Mutating a minibinder against a type I restriction enzyme R protein domain

The target was the type I restriction enzyme R protein N-terminal domain-containing protein from Paenibacillaceae.

Target sequence: MNKTFIENRLKNALKRLYYFDHVIISNNSHERSITHRLAIHLGEVFYEGWDIDVEYNRNLGDTKKIDVINKLVKGLKGKIDNNEDIISGRRSVYPDIIVHRRNFAENLLVVEVKKMNVSEQLEQYDIDKLKAYITEETLKYQYAAFIKIGDPENNPKFDYKVISRDEWLTQGELNFG

Starting minibinder: MLEALKRIKKFLEKAKESLESIYKQEEAEPFGKSISPFEKRLIKDMIHKIDFMIDDLEILIKEEEQ

Backbone model:
């Protein structure tokens, strides 16, 4: 699946989110609630047998994936101001949303979702998380996306950036925002 | 193959326009309610699905033109 198909699917799911779920965005609901609704809409457009998971923290049926996740968690903990935020659950080390094929180890897309107007530190943590997952050599996520959710009255209401694994690896540095 | 894809896209665009016309007419006539709020949401959902199919067809057409 090429990048333009990914972008079209993200755009469509975000348009659906704003049409059908604008109340939870307008009410300044928690990012987790907005992320949950977005994942449901992504399920409508990633219908070619793809699986959509939120804050996925289990083994993909392989002990190597357990080891990889543990290494990513340790690496992200080293980038957080204190480990207390991870232990208390205030900052997840797992992706907000993934698009993959369970049982086939096909990892298509890793997504982080953030409200607009959060601190640069919070944004950079999400970008670093995406970087860790997309560059990891055994997971091999093909695309990463960073999504910003704004108030329904904003123009633009939302924004997104999609980066392929190949673009990241060949350029050596990607700017998500 | 290319002309068939373009024809299918055109049919979907016409269907989308018809659904949008129904939706807009219902917004503009608060006393002339012909469909329920549930039916309005269903029409809106169909418009989004058609729009998604049109977007994918545009990619396939561009690939065929190369």
């Amino acid at each position: 699946m090429n990048k333009t198909f990914i972008e079209n699917r993200l755009k469509n799911a975000l348009k659906r989110l704003y049409y059908f779920d604008h109340v939870i965005i307008s009410n300044n609901s928690h990012e987790r609630s907005i992320t949950h609704r977005l994942a449901i809409h992504l399920g409508e457009v990633f219908y070619e047998g793809w699986d959509i998971d939120v804050e996925y923290n289990r083994n993909l049926g392989d002990t190597k994936k357990i080891d990889v996740i543990n290494k990513l968690v340790k690496g992200l903990k080293g980038k957080i101001d204190n480990n207390e935020d991870i232990i208390s659950g205030r900052r997840s080390v797992y992706p907000d949303i993934i698009v993959h094929r369970r049982n086939f180890a096909e990892n298509l897309l890793v997504v982080e979702v953030k409200k607009m107007n959060v601190s640069e530190q919070l944004e950079q943590y999400d970008i670093d998380k995406l970087k860790a997952y997309i560059t990891e050599e055994t997971l091999k996520y093909q695309y990463a996306a960073f999504i910003k959710i704004g108030d329904p009255e904003n123009n633009p209401k939302f924004d997104y950036k999609v980066i392929s694994r190949d673009e990241w690896l060949t350029q050596g540095e990607l700017n998500f925002g | 193959m290319l002309e068939a894809l373009k024809r299918i896209k055109k049919f979907l665009e016409k269907a989308k326009e018809s659904l949008e016309s129904i939706y807009k007419q219902e917004e503009a006539e608060p006393f002339g309610k012909s469909i329920s709020p549930f039916e309005k949401r269903l029409i809106k959902d169909m418009i989004h699905k058609i729009d998604f199919m049109i977007d994918d067809l545009e990619i396939l057409i561009k690939e065929e033109e190369q």

Nothing here was measured experimentally: all structures and effects on binding are computational predictions.

1. K44M, in the binder's second helix, improved predicted binding. The starting design, with Lys44, could not be placed on the target with confidence, whereas Met44 rested against the target's Tyr19. An uncharged, flexible side chain probably suited the aromatic ring better than a charged one. This variant became the parent sequence.

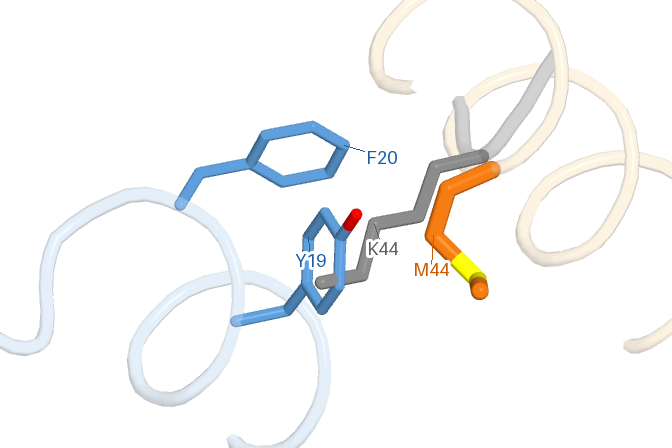
K44M is shown beside target Tyr19 and Phe20, with the old side chain in gray, the new one in orange and the target's residues in blue. Only one of the repeated predictions is pictured each time, with dashes for its possible hydrogen bonds; the text follows the consensus of the predictions, so the two can differ.

2. With M44L and D55E together, the modelled interaction got weaker. Leu44 still lay against target Tyr19. Asp55 had packed against target Asn8 and formed a salt bridge with Lys11; the longer Glu55 left Asn8, kept Lys11, and added a salt bridge to Lys15 and a hydrogen bond to Asn12. Meanwhile, binder His48 lost its backbone hydrogen bond to Asn12 and its packing against Lys15. The new polar contacts may have come at a neighbor's expense, but neither mutation could be blamed alone. Both were dropped.

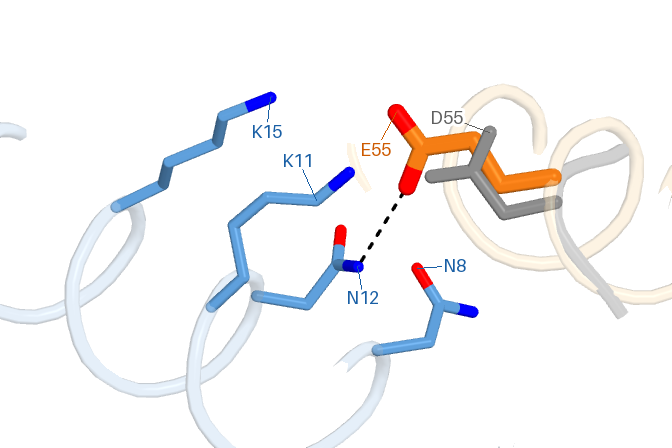
D55E is shown with target Asn8, Lys11, Asn12 and Lys15.

3. D45L underperformed badly in silico and was discarded. Binder Asp45 had formed a salt bridge with target Arg16 and touched Phe20; with leucine, the binder had no reliable placement. Leucine might seem a good partner for Phe20, but it cannot pair with arginine, which suggests that the negative charge mattered more.

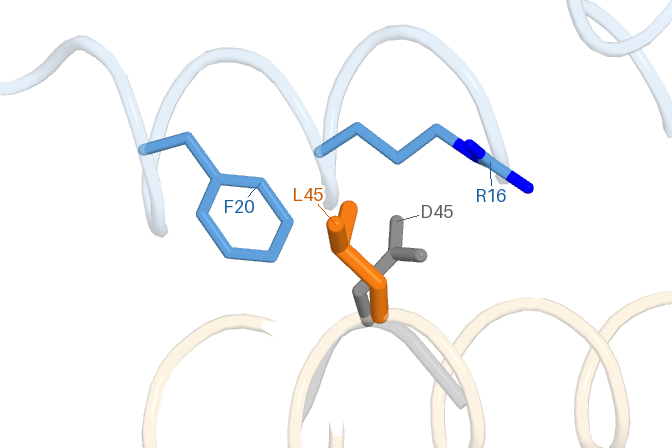
D45L is shown with target Arg16 and Phe20.

4. Combining M44Y and F52R made the modelled interface deteriorate sharply. Met44 had contacted target Tyr19, and Phe52 had sat against target Arg9, Asn12 and Val45, but the variant had no dependable binding mode. Arg52 may have been repelled by Arg9, or Tyr44 may have been too bulky; this step could not separate the two. The parent sequence stayed.

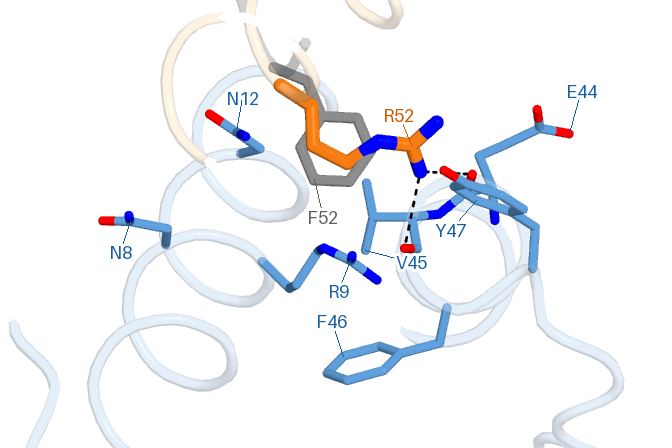
F52R is shown among target residues including Arg9, Asn12 and Val45.

5. R41D reduced predicted binding and was not kept. Like Arg41, Asp41 touched target Phe20, and it added a hydrogen bond to Tyr19. Binder Tyr23, in the first helix, also came against Tyr19, but binder Leu60 lost contact with target Phe5 at the far end of the interface. A short, charged side chain may have covered Phe20 less well than arginine's long hydrocarbon stem.

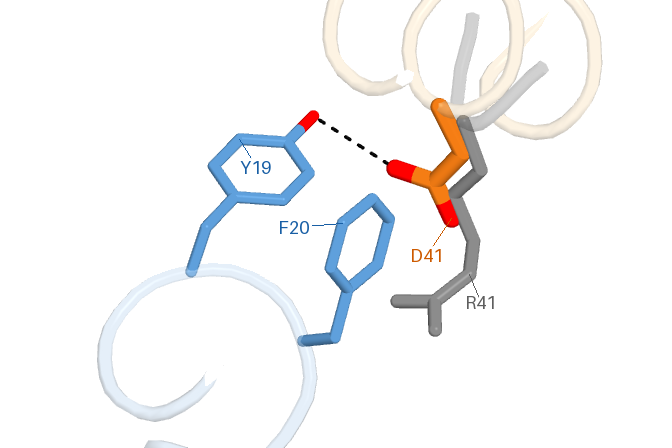
R41D is shown with target Tyr19 and Phe20.

6. The pair K49E and E63L underperformed the parent sequence in silico. Lys49 had only grazed target Arg16 and Glu44. Glu49 formed a salt bridge with Arg16, but binder Asp45 lost its own, so one acid seems merely to have displaced another. Near the end of the helix, Leu63 gave up the hydrogen bond from Glu63 to target Asn2 and found no lasting partner. Either mutation could have been responsible, and neither was retained.

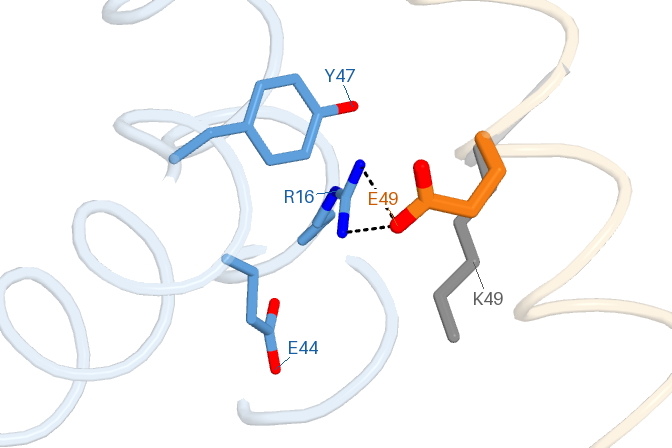
K49E is shown with target Arg16, Glu44 and Tyr47.

7. With D56L, predicted binding was greatly reduced. Binder Asp56 had packed against target Phe5, hydrogen-bonded to Asn8 and formed a salt bridge with Arg9. Leucine could supply neither polar interaction, which probably explains why the complex could no longer be modelled with confidence. Asp56 was kept.

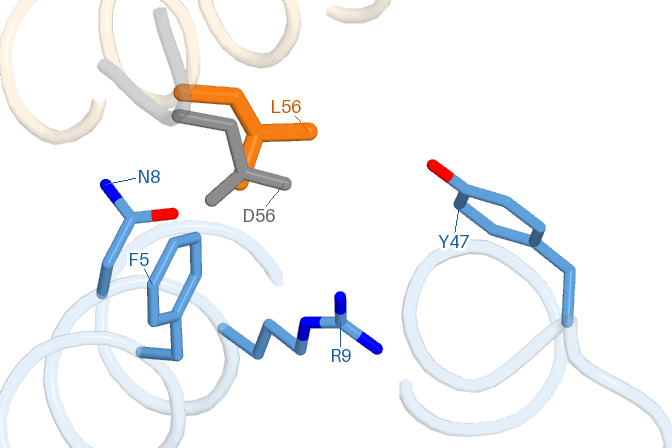
D56L is shown with target Phe5, Asn8, Arg9 and Tyr47.

8. H48F strengthened the modelled interaction. Binder His48 had made a backbone hydrogen bond to target Asn12 and packed against Lys15, Arg16 and Tyr19. Phe48 preserved all of this and also reached Phe20. Its larger, nonpolar ring likely fitted better among the target's aromatic rings and the hydrocarbon stems of lysine and arginine. H48F joined K44M in the parent sequence.

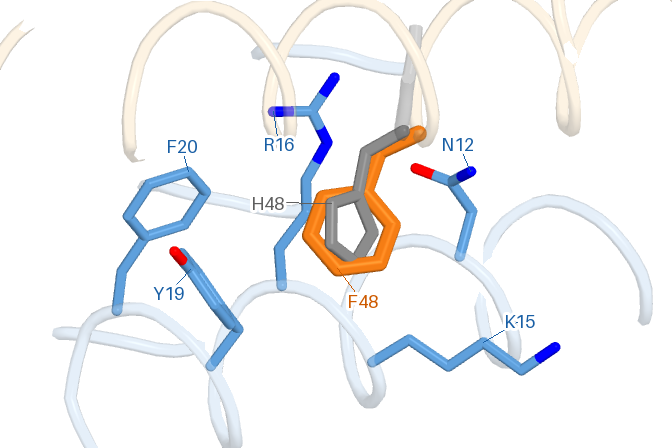
H48F is shown with target Asn12, Lys15, Arg16, Tyr19 and Phe20.

9. K40R left predicted binding essentially unchanged. Lysine and arginine alike only brushed target Tyr19, so exchanging one positive side chain for another at the rim apparently mattered little. The parent sequence kept Lys40.

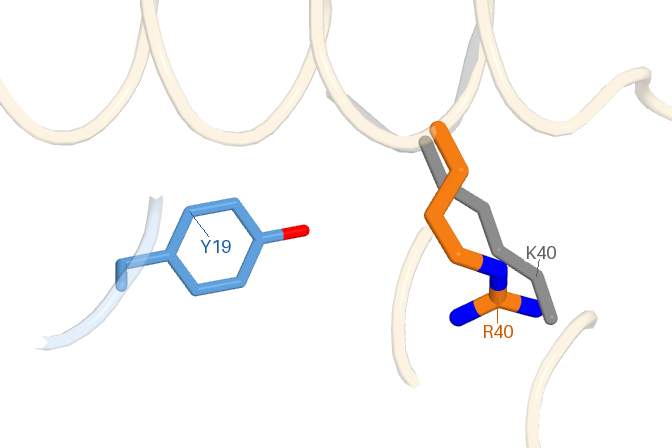
K40R is shown with target Tyr19.

10. When D51K and E63D were introduced together, the modelled interface deteriorated. Asp51 had made marginal contact with target Asn12, and Glu63 had hydrogen-bonded to Asn2; neither replacement engaged the target consistently. Binder Tyr23 gained packing against Tyr19, but binder Asp55 lost its salt bridge with Lys11. Lys51 may have been unwelcome near the target's lysines, or Asp63 too short to reach Asn2. Their effects were not separated, and both were dropped.

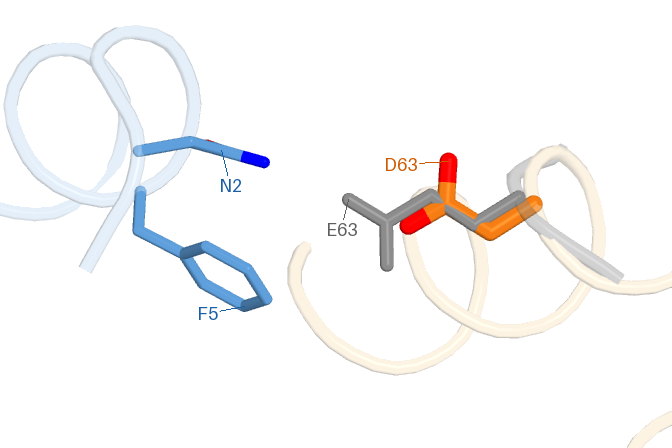
E63D is shown with target Asn2 and Phe5.

11. D56G made the modelled interaction much weaker and was rejected. Removing the side chain took away its packing against target Phe5 and its salt bridge with Arg9, and no trustworthy placement remained. Glycine can also destabilize a helix, but the similar result with leucine pointed to the missing carboxylate.

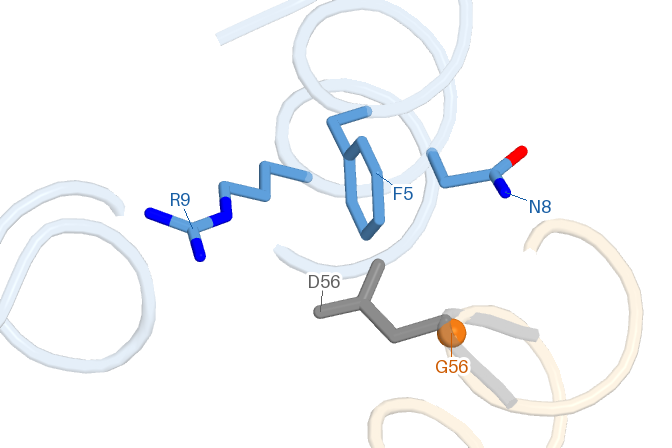
D56G is shown with target Phe5, Asn8 and Arg9.

12. F52L outperformed the parent sequence in silico. In that parent, Phe52 lay against target Arg9, Val45 and Tyr47; Leu52 kept Arg9 and Val45 and exchanged Tyr47 for Asn12. Binder Tyr23 came against Tyr19. However, binder Asp55 lost its salt bridge with Lys11, Glu63 lost its hydrogen bond to Asn2, and Asp45 moved close to the like-charged target Glu44. These mixed contacts did not clearly explain the gain, although the smaller side chain may have let the helix seat better. F52L was carried forward.

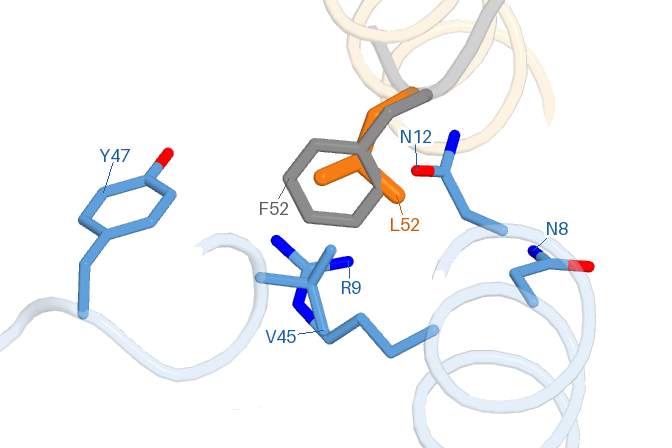
F52L is shown with target Asn8, Arg9, Asn12, Val45 and Tyr47.

13. After R41L, predicted binding was about the same. Arg41 had packed against target Phe20, and Leu41 touched both Phe20 and Tyr19. Together with the weaker Asp41 variant, this suggested that the position needed some hydrocarbon surface but not a positive charge. Arg41 remained.

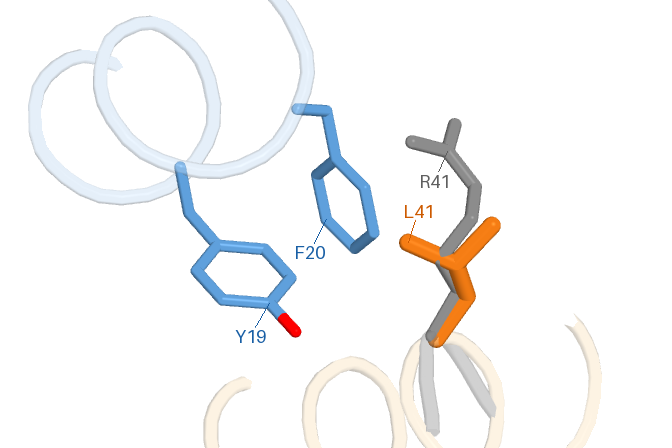
R41L is shown with target Tyr19 and Phe20.

14. D56Y caused a severe deterioration of the modelled interface and was discarded. The salt bridge from Asp56 to target Arg9 was gone, and the binder's position again became uncertain. Aliphatic, minimal and aromatic replacements had now given the same result, most simply explained by a need for negative charge beside Arg9.

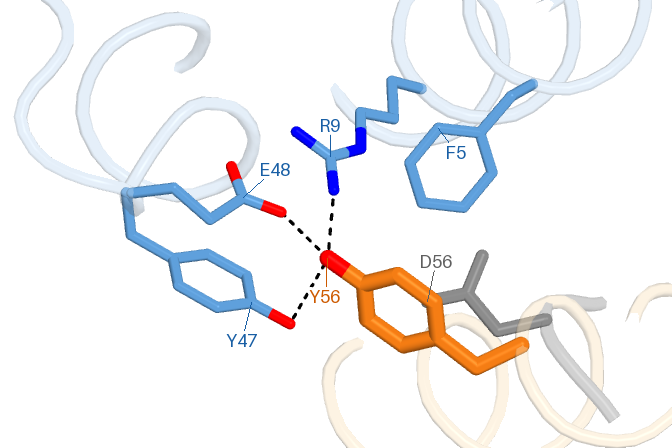
D56Y is shown with target Phe5, Arg9, Tyr47 and Glu48.

15. With P37R and I59T together, the modelled interface improved. Position 37, near the start of the second helix, made no persistent target contact as proline or arginine. Thr59 preserved the packing of Ile59 against target Thr4 and Phe5 and added a hydrogen bond to Asn8. Binder Asp56 also gained a hydrogen bond to Asn8, while Asp55 gained a backbone hydrogen bond to it and recovered the salt bridge with Lys11. Threonine, with both a methyl and a hydroxyl group, plausibly suited this partly polar patch, but replacing proline could also have affected the helix, so the credit belonged to the pair. Both entered the parent sequence.

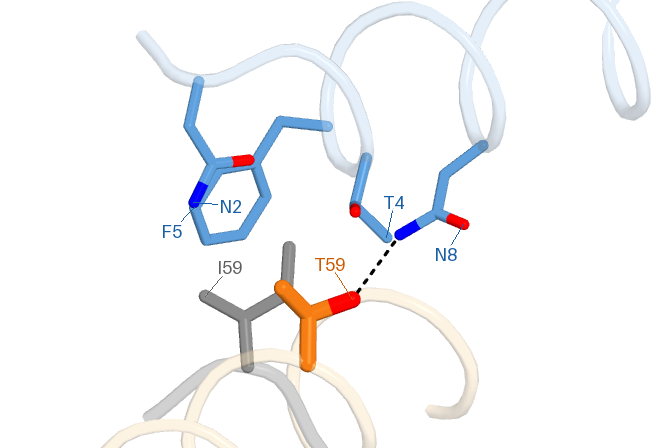
I59T is shown with target Asn2, Thr4, Phe5 and Asn8.

16. E63M performed on a par with the parent sequence in silico. Glu63 had regained its hydrogen bond to target Asn2, and Met63 traded this for packing against Phe5. The polar and nonpolar contacts appeared to be of similar worth, and Glu63 was retained.

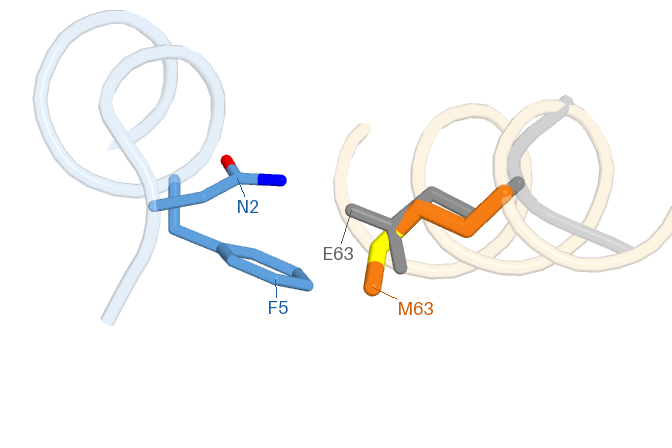
E63M is shown with target Asn2 and Phe5.

The best design, from step 15, carried P37R, K44M, H48F, F52L and I59T. It far outperformed the starting minibinder in silico and had a confidently predicted interface.

Final sequence: MLEALKRIKKFLEKAKESLESIYKQEEAEPFGKSISRFEKRLIMDMIFKIDLMIDDLETLIKEEEQ

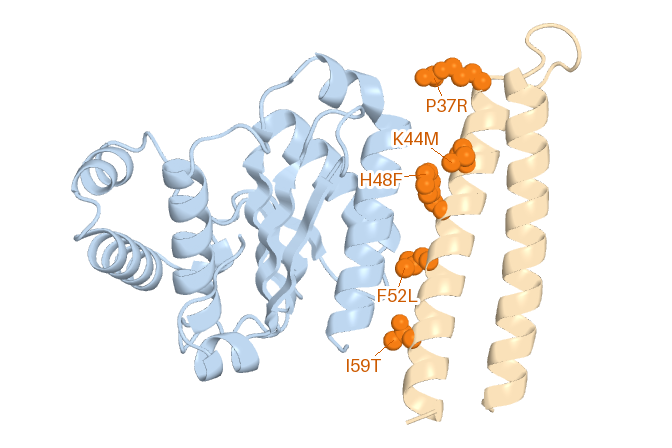
The whole final complex is shown with the target in pale blue, the binder in pale orange and the side chains that differ from the start as orange spheres.

For this target, the predictions favor a helix that combines nonpolar packing with well-placed acids. At one end, binder Met44 and Phe48 covered the patch around target Tyr19 and Phe20, supported by Tyr23 and by arginine or leucine at position 41. In the middle, leucine was preferred to phenylalanine at position 52, against target Arg9 and Val45. Binder Asp45 and Asp56, paired with target Arg16 and Arg9, appeared to be the anchors, and Asp55 added a salt bridge to Lys11. At the other end, binder Thr59 and Leu60 packed against target Phe5, with Thr59 also hydrogen-bonding to Asn8. Positions 40 and 63 accepted arginine and methionine, respectively, without benefit. The predictions argue most strongly against removing the acids at 45 and 56, and also against lysine at 44 and aspartate at 41. More tentatively, since these came from paired mutations, they discourage a positive charge at 51 or 52 and new salt bridges that displace a neighbor's contacts.